Target, a YafQ family toxin of a type II toxin-antitoxin system from Muribacter muris: MKGIAPTKDFKRDCAKLGVEIITSKEWGEVFSCLRQGQALPVQYKDHALKNSLRGYRDCHIFSDLVLIYKIENNILYLIRVSSHSDIFG

Starting design, a 92-residue minibinder: QQAELLRMKRGLLLRPRNLRARSSTLSAETLREVLEEEREEYDEQEEEIDRLLEEAADEKSYPLKAMFAIIVIVVEFIFEELEEAAERKARA

Here is the predicted structure of the unmutated complex.
Amino acid sequence: MKGIAPTKDFKRDCAKLGVEIITSKEWGEVFSCLRQGQALPVQYKDHALKNSLRGYRDCHIFSDLVLIYKIENNILYLIRVSSHSDIFG
Amino acid sequence: QQAELLRMKRGLLLRPRNLRARSSTLSAETLREVLEEEREEYDEQEEEIDRLLEEAADEKSYPLKAMFAIIVIVVEFIFEELEEAAERKARA
Repeated sequence: MKGIAPTKDFKRDCAKLGVEIITSKEWGEVFSCLRQGQALPVQYKDHALKNSLRGYRDCHIFSDLVLIYKIENNILYLIRVSSHSDIFG
Repeated sequence: QQAELLRMKRGLLLRPRNLRARSSTLSAETLREVLEEEREEYDEQEEEIDRLLEEAADEKSYPLKAMFAIIVIVVEFIFEELEEAAERKARA
């Protein structure tokens, strides 16, 4: 898919996740909205990041599963998908 | 049909992960042979799922398509890691 650019860190994060997470309803819904350029439902707490992470967005697929992403020039950049502590320390 | 597609997608993820879990106990030659077989089966299953998703092209299929795209990315990453591991074993 030419519209998706995952980082190696994102791929590595995914490879650690359980199969039940990657095949969950919430997972499918979040990535479907992002691929289509649609607003995420409010439950996913999608918001812009600030300062050093300006231009990136943060959403919560689950309470402790955070997706860091960016949409630029119609490309969906997938940066990280891990716990809050893994991403922000 | 969605439940069946979901089961097929789980299978796509499980086989490479299971191979990764046991790969350290395999010789370079055995790992390479198993990986070649697993990649061939993966390619066949991927094509079948892709065909089924194209047949079901409606809004209900969009989450499944998005999920499948990420599954492909993850499985390819795992195969690349295992190919590199087999290469390292062969050089040792």

The site was largely helical, spanning target residues K8 to A15 and I22 to Q36, with V19 between them and strand residue P6 at one edge. Binder helix 1 lay against V19, I22 and T23, while helix 3 reached from Q36, past W27 and F31, to K8. All structures and binding effects here were computed and are not experimental findings. Each mutant was built on and compared with the template, the best design up to that point.

The first mutant carried I70->L in helix 3, where isoleucine rested against target W27 and F31. Predicted binding with I70->L worsened. Leucine kept these contacts and also reached F10, so the contacts did not explain the loss. The shape of the side chain may have mattered in this aromatic patch.

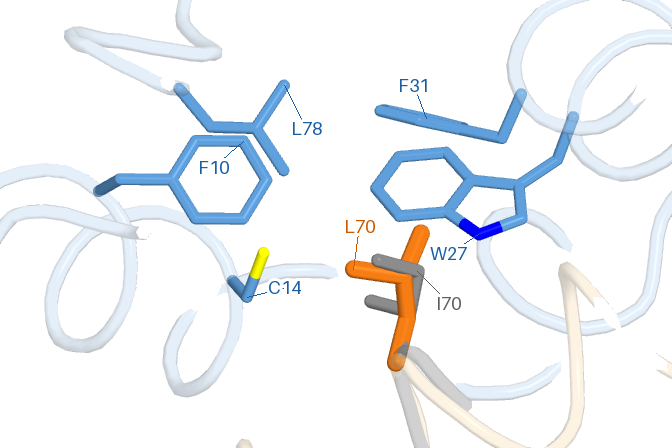
I70->L near target F10, W27 and F31, with the old side chain gray, the new one orange and target residues blue. These views use one predicted model apiece and draw its polar contacts as dashes; the description keeps to bonds found in a majority of the models.

L14->M was paired with F77->W. Binder L14 touched target V19, and F77 lay across K8, K11, R12 and A15. The computed outcome was a large loss of binding. The complex could not be modelled reliably, leaving no contacts to interpret. Tryptophan may have been too bulky, but the replacements were not tested separately.

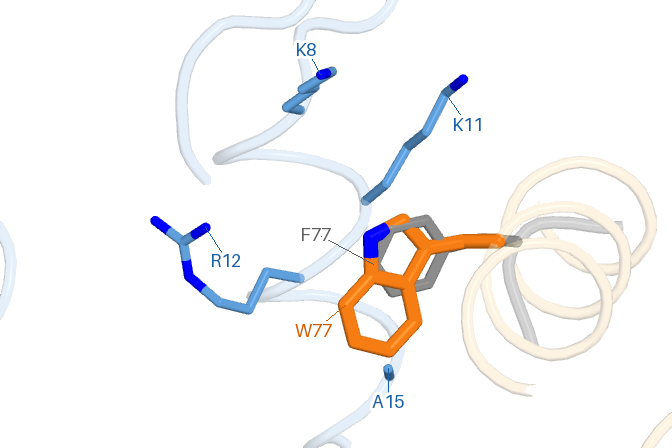
F77->W with target K8, K11, R12 and A15.

F77->D alone exchanged that same ring for a short acid. This variant lost much of its predicted affinity, and its placement was again uncertain. Although the target is basic here, lysine and arginine have long nonpolar stems, and covering them probably mattered more than complementing their charge.

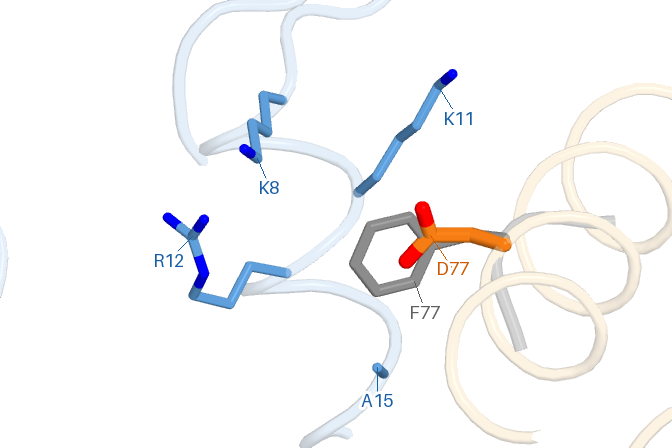
F77->D with target K8, K11, R12 and A15.

Next came R10->E with I71->V. Binder R10 contacted target V19 and T23 and hydrogen-bonded to T23, while I71 touched I22. With both in place, the target was predicted to be engaged far worse than by the template. Glutamate kept the packing without the hydrogen bond, valine scarcely reached I22, and binder L14 lost V19. Either an acid near target E20 or the thinner packing could have been responsible.

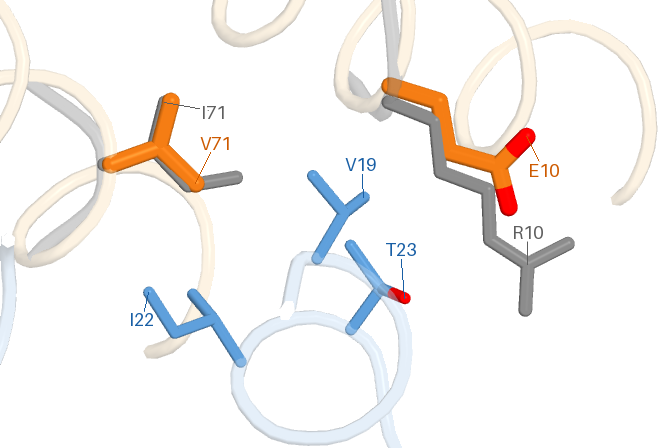
R10->E and I71->V with target V19, I22 and T23.

L6->Y and R10->M replaced two binder residues that both contacted target T23. Modelled binding with the pair worsened greatly. Tyrosine only grazed T23, and methionine stayed against V19 and T23 but could not make the hydrogen bond. Removing the positive charge at position 10 was a plausible cause, as was a poor fit of the ring.

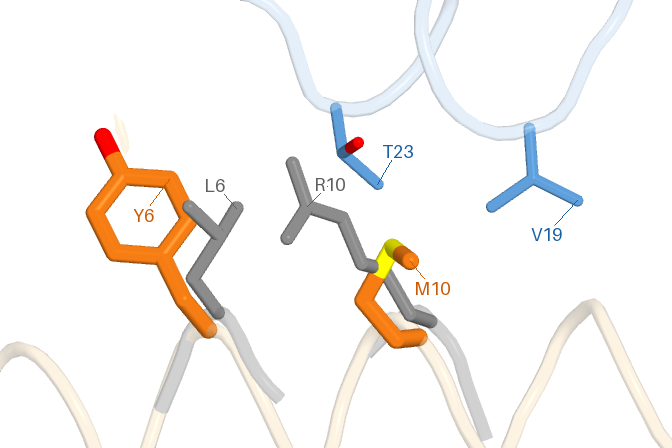
R10->M and L6->Y with target V19 and T23.

R17->Y was combined with I73->R. Binder R17 touched target V19 and hydrogen-bonded to the backbone of C14, A15 and L17, while I73 lay against P6 and K11. The predicted outcome was a large loss of binding. Tyrosine kept only the C14 bond and rested on A15 and G18, arginine retained only P6, and target A15 passed from binder V74 to I78. A positive charge near K11 may have been unfavorable, though the tyrosine could also have contributed.

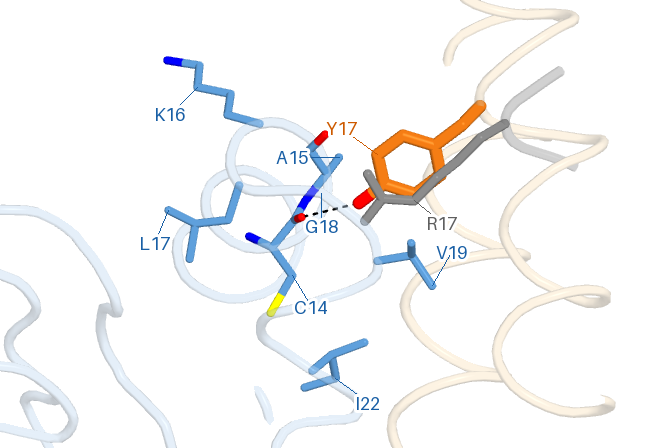
R17->Y with target C14, A15, L17, G18 and V19.

L6->Q and R17->K altered the contact with target T23 and the same backbone hydrogen bonds. The variant kept about the same predicted affinity, and the template was retained. Glutamine bonded to the T23 backbone. Lysine preserved the V19 contact and the bonds to A15 and L17, though not to C14, and binder V74 lost A15. Both exact side chains therefore seemed dispensable.

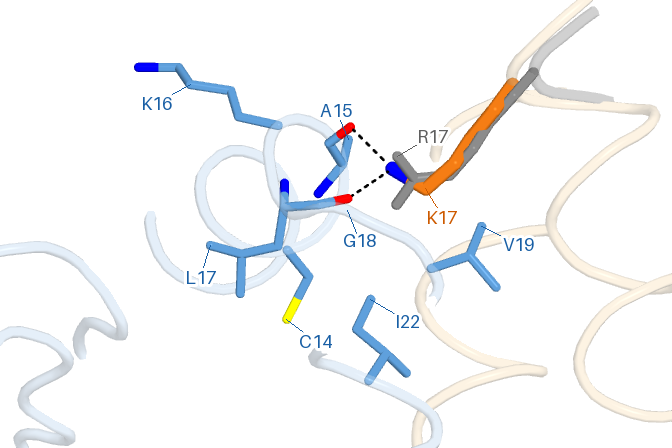
R17->K with target C14, A15, L17 and V19.

I70->K and F77->Y changed the binder residues facing target W27 and F31 and the K8 to A15 stretch, respectively. With these in place, modelled engagement was far worse than with the template. No dependable binding geometry emerged. Burying a charge among aromatic rings is usually costly, making lysine the likelier cause, although this mutant could not establish that.

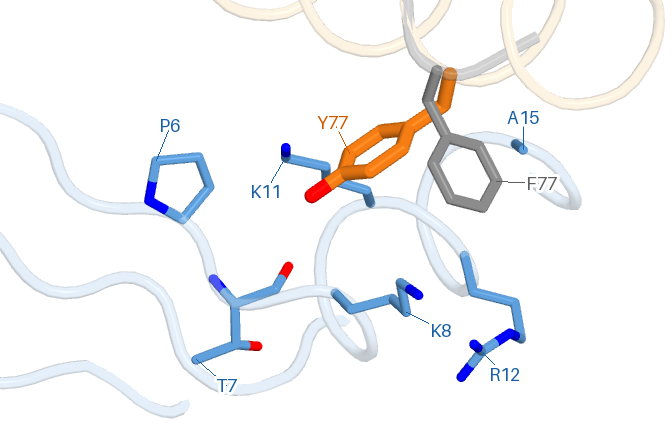
F77->Y, laid onto the earlier design's pose, with target K8, K11, R12 and A15.

V74->T replaced a helix 3 valine that touched target C14 and A15. Predicted binding with V74->T improved, and this mutant became the template. Threonine kept both contacts, binder I78 gained A15, and the backbone hydrogen bond from binder K65 to target R35 disappeared. The similarly shaped but more polar side chain may have let the helix settle slightly differently, but the contacts offered no firm explanation.

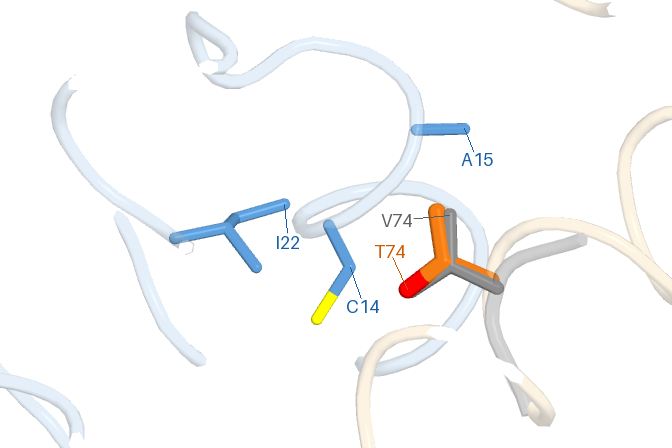
V74->T with target C14, A15 and I22.

S61->G and Y62->E were then introduced together. Binder S61 had no persistent target contact, and Y62 touched Q36. The computed outcome was no real change in binding, so neither was kept. Glutamate contacted S32 and Q36 and formed a salt bridge with R35. Backbone bonds from binder K65 to R35 and R17 to C14 returned, while L6 lost T23. Salt bridges at an interface edge often add little, perhaps because water competes for both charges.

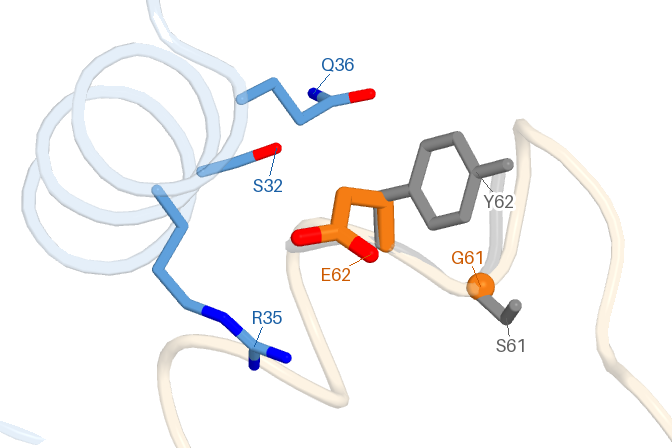
Y62->E and S61->G with target S32, R35 and Q36.

R10->K was paired with R17->M. In the template, R10 contacted target V19 and hydrogen-bonded to T23, and R17 bonded to the backbone of A15 and L17. The variant gained predicted affinity and became the template. Lysine stayed against V19 and T23 and traded the hydrogen bond for a salt bridge with target E20. Methionine only brushed A15, L17 and V19. Neither could be credited alone, but the arginines' hydrogen bonds were evidently not essential. Positive charge at position 10 may have mattered more, consistent with the earlier glutamate and methionine mutants.

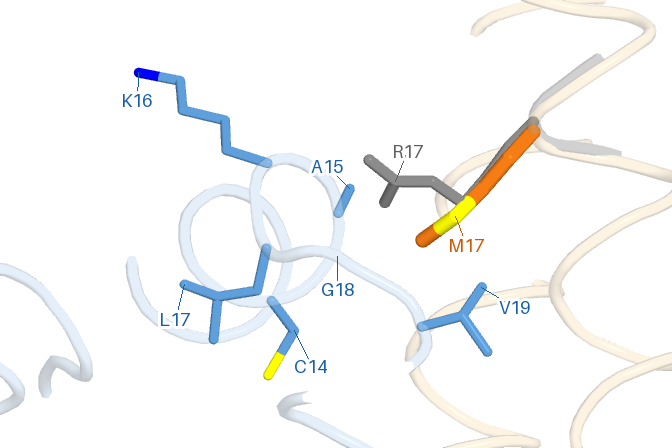
R17->M with target A15, L17 and V19.

K9->L and F77->Y came next. Binder K9 made no lasting target contact, and F77 still covered K8, K11, R12 and A15. With both in place, the target was predicted to be engaged better than by the template, and both were carried forward. Leucine did not settle against the target, and tyrosine kept the phenylalanine's contacts. Elsewhere, binder M67 gained G28, I71 regained I22 and K65 bonded to R35, while L6 lost T23 and P63 lost S32. The gain might have come from either replacement through a small repositioning. Since tyrosine was accommodated here, I70->K probably caused the earlier loss.

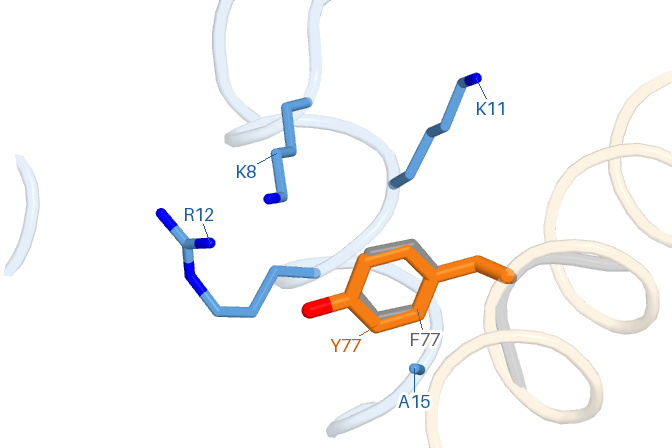
F77->Y with target K8, K11, R12 and A15.

P63->E and A69->I replaced a proline resting on target G28 and an alanine in marginal contact with I4 and R35. Modelled binding with the pair held, and the template stayed. Glutamate contacted G28 and E29 and formed a salt bridge with K25, while isoleucine pressed against I4 and R35. Repulsion from E29 and the loss of the K65 bond to R35 may have offset these additions.

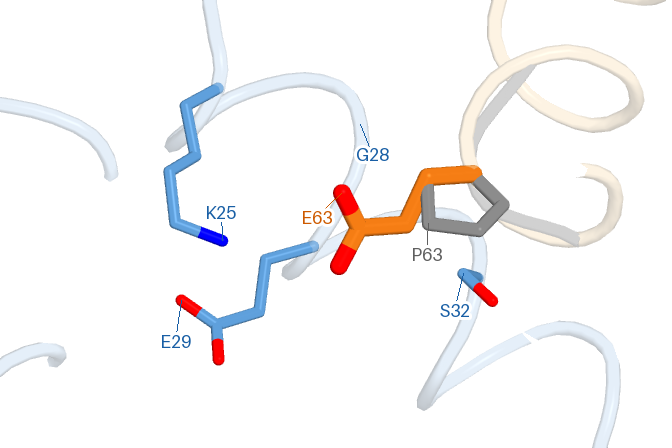
P63->E with target K25, G28, E29 and S32.

R20->Q replaced a helix 1 arginine that hydrogen-bonded to the backbone of target A15. The predicted outcome was essentially unchanged binding, and the replacement was not adopted. Glutamine hardly reached A15, which binder M17 now contacted. The bond was probably of little value, or was compensated by that packing.

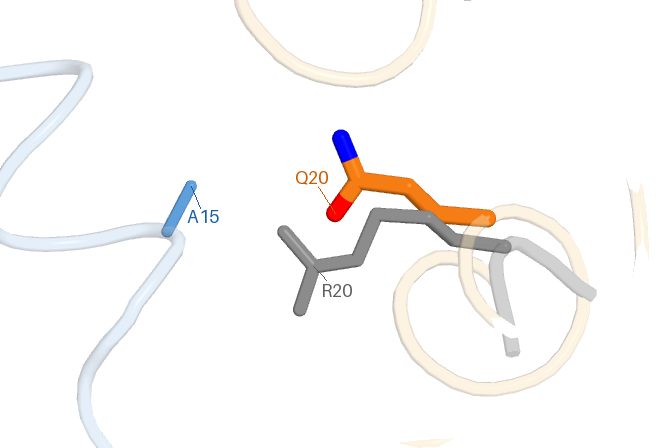
R20->Q with target A15.

E44->R and E47->R reversed two charges on binder helix 2, where neither glutamate had a stable target contact. The variant kept its computed affinity and did not displace the template. The arginines also stayed clear of the target, which presumably explained the indifference.

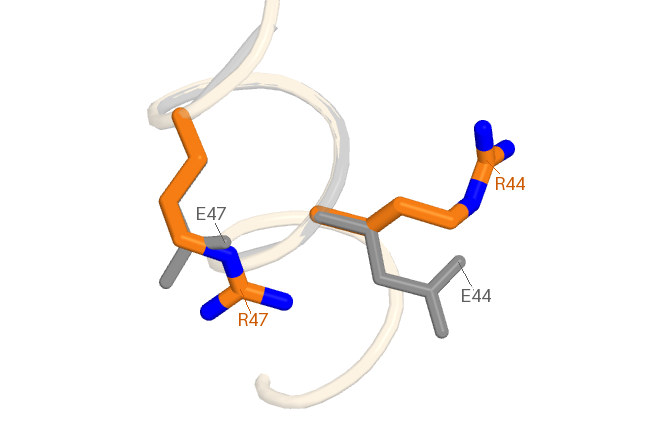
E44->R and E47->R, with no target residue close enough to be drawn.

Y62->E was tested alone, replacing the ring that lay against target Q36. With it in place, the target was predicted to be engaged about as well as by the template, which was retained. Glutamate touched Q36 without bridging to R35, suggesting that this contact did not require an aromatic residue.

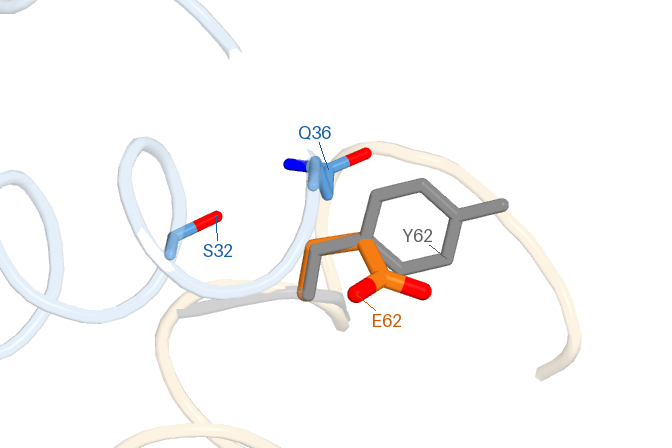
Y62->E with target S32 and Q36.

Y62->E was also combined with A69->I, changing the Q36 contact and the alanine near target I4 and R35. Predicted binding again held, and neither was kept. Glutamate touched Q36 and bridged to R35, and isoleucine contacted R35. Binder K65 lost its backbone bond and instead lay against R35, bringing like charges together, which may have cancelled any benefit.

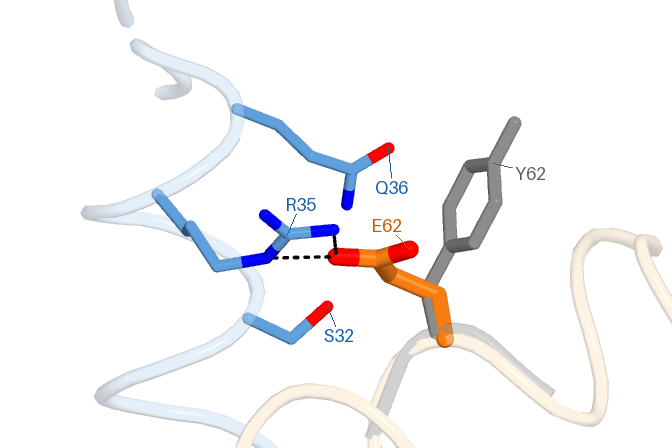
Y62->E with target S32, R35 and Q36, in the mutant also carrying A69->I.

Another mutant paired Y62->E with L14->A, shortening the leucine on target V19 as well as replacing the ring on Q36. The computed outcome was no real change in binding, leaving the template as it was. Glutamate kept Q36 and bridged to R35, and alanine made little contact with V19. Binder M17 gained A15 and G18, and R20 lay against A15, so neighbors may have made up for the leucine.

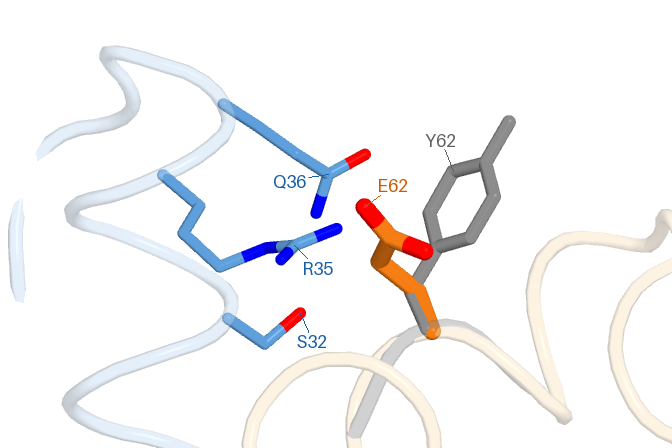
Y62->E with target S32, R35 and Q36, in the mutant also carrying L14->A.

R20->Q and Y62->E together replaced the residues contacting the target A15 backbone and Q36. This variant kept its predicted affinity and was not adopted. Glutamine scarcely touched A15, binder M17 gained that contact, and glutamate stayed on Q36. As with the single replacements, both positions appeared tolerant.

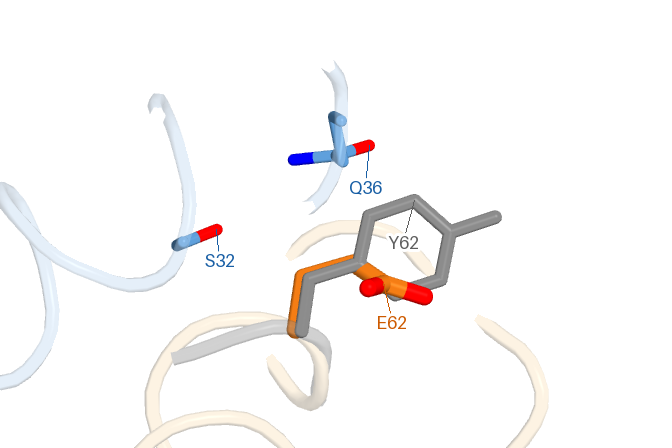
Y62->E with target S32 and Q36, in the mutant also carrying R20->Q.

The best design overall carried K9->L, R10->K, R17->M, V74->T and F77->Y. It was predicted to bind far better than the starting design, and its interface was modelled with confidence.

Final design: QQAELLRMLKGLLLRPMNLRARSSTLSAETLREVLEEEREEYDEQEEEIDRLLEEAADEKSYPLKAMFAIIVITVEYIFEELEEAAERKARA

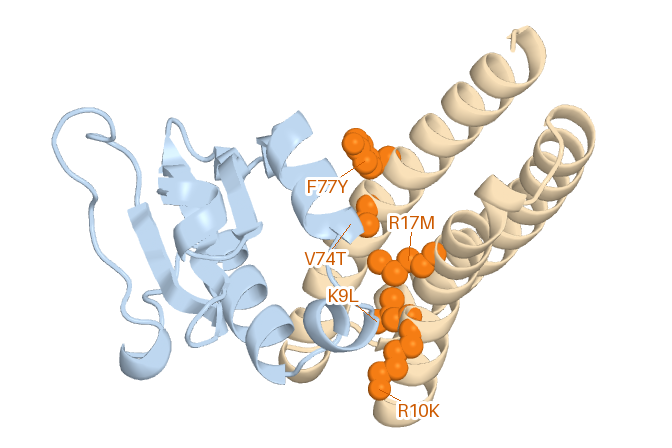
The final complex, with the target pale blue, the binder pale orange and side chains that differ from the start as orange spheres.

The predictions favored an interface carried by close, largely nonpolar packing from binder helix 3. They preferred isoleucine at position 70 against target F10, W27 and F31, threonine over valine at 74 against C14 and A15, and phenylalanine or tyrosine at 77 across K8, K11, R12 and A15. Binder A66, M67, I71, I73 and I78 completed this face. On helix 1, L13 covered V19 and I22, and the models favored a long, positively charged residue at 10 against V19 and T23, near E20, although its salt bridge did not persist in the final model. Positions 20 and 62 and the helix 2 sites tested tolerated change, methionine or lysine could serve at 17, and added peripheral salt bridges brought no predicted gain.

The clearest replacements to avoid, according to the predictions, were aspartate at 77 and leucine at 70, with lysine at 70 strongly suspected. Glutamate or methionine at 10, tyrosine at 6 or 17, methionine at 14, valine at 71, arginine at 73 and tryptophan at 77 appeared only in disfavored pairs, so their individual costs remained uncertain.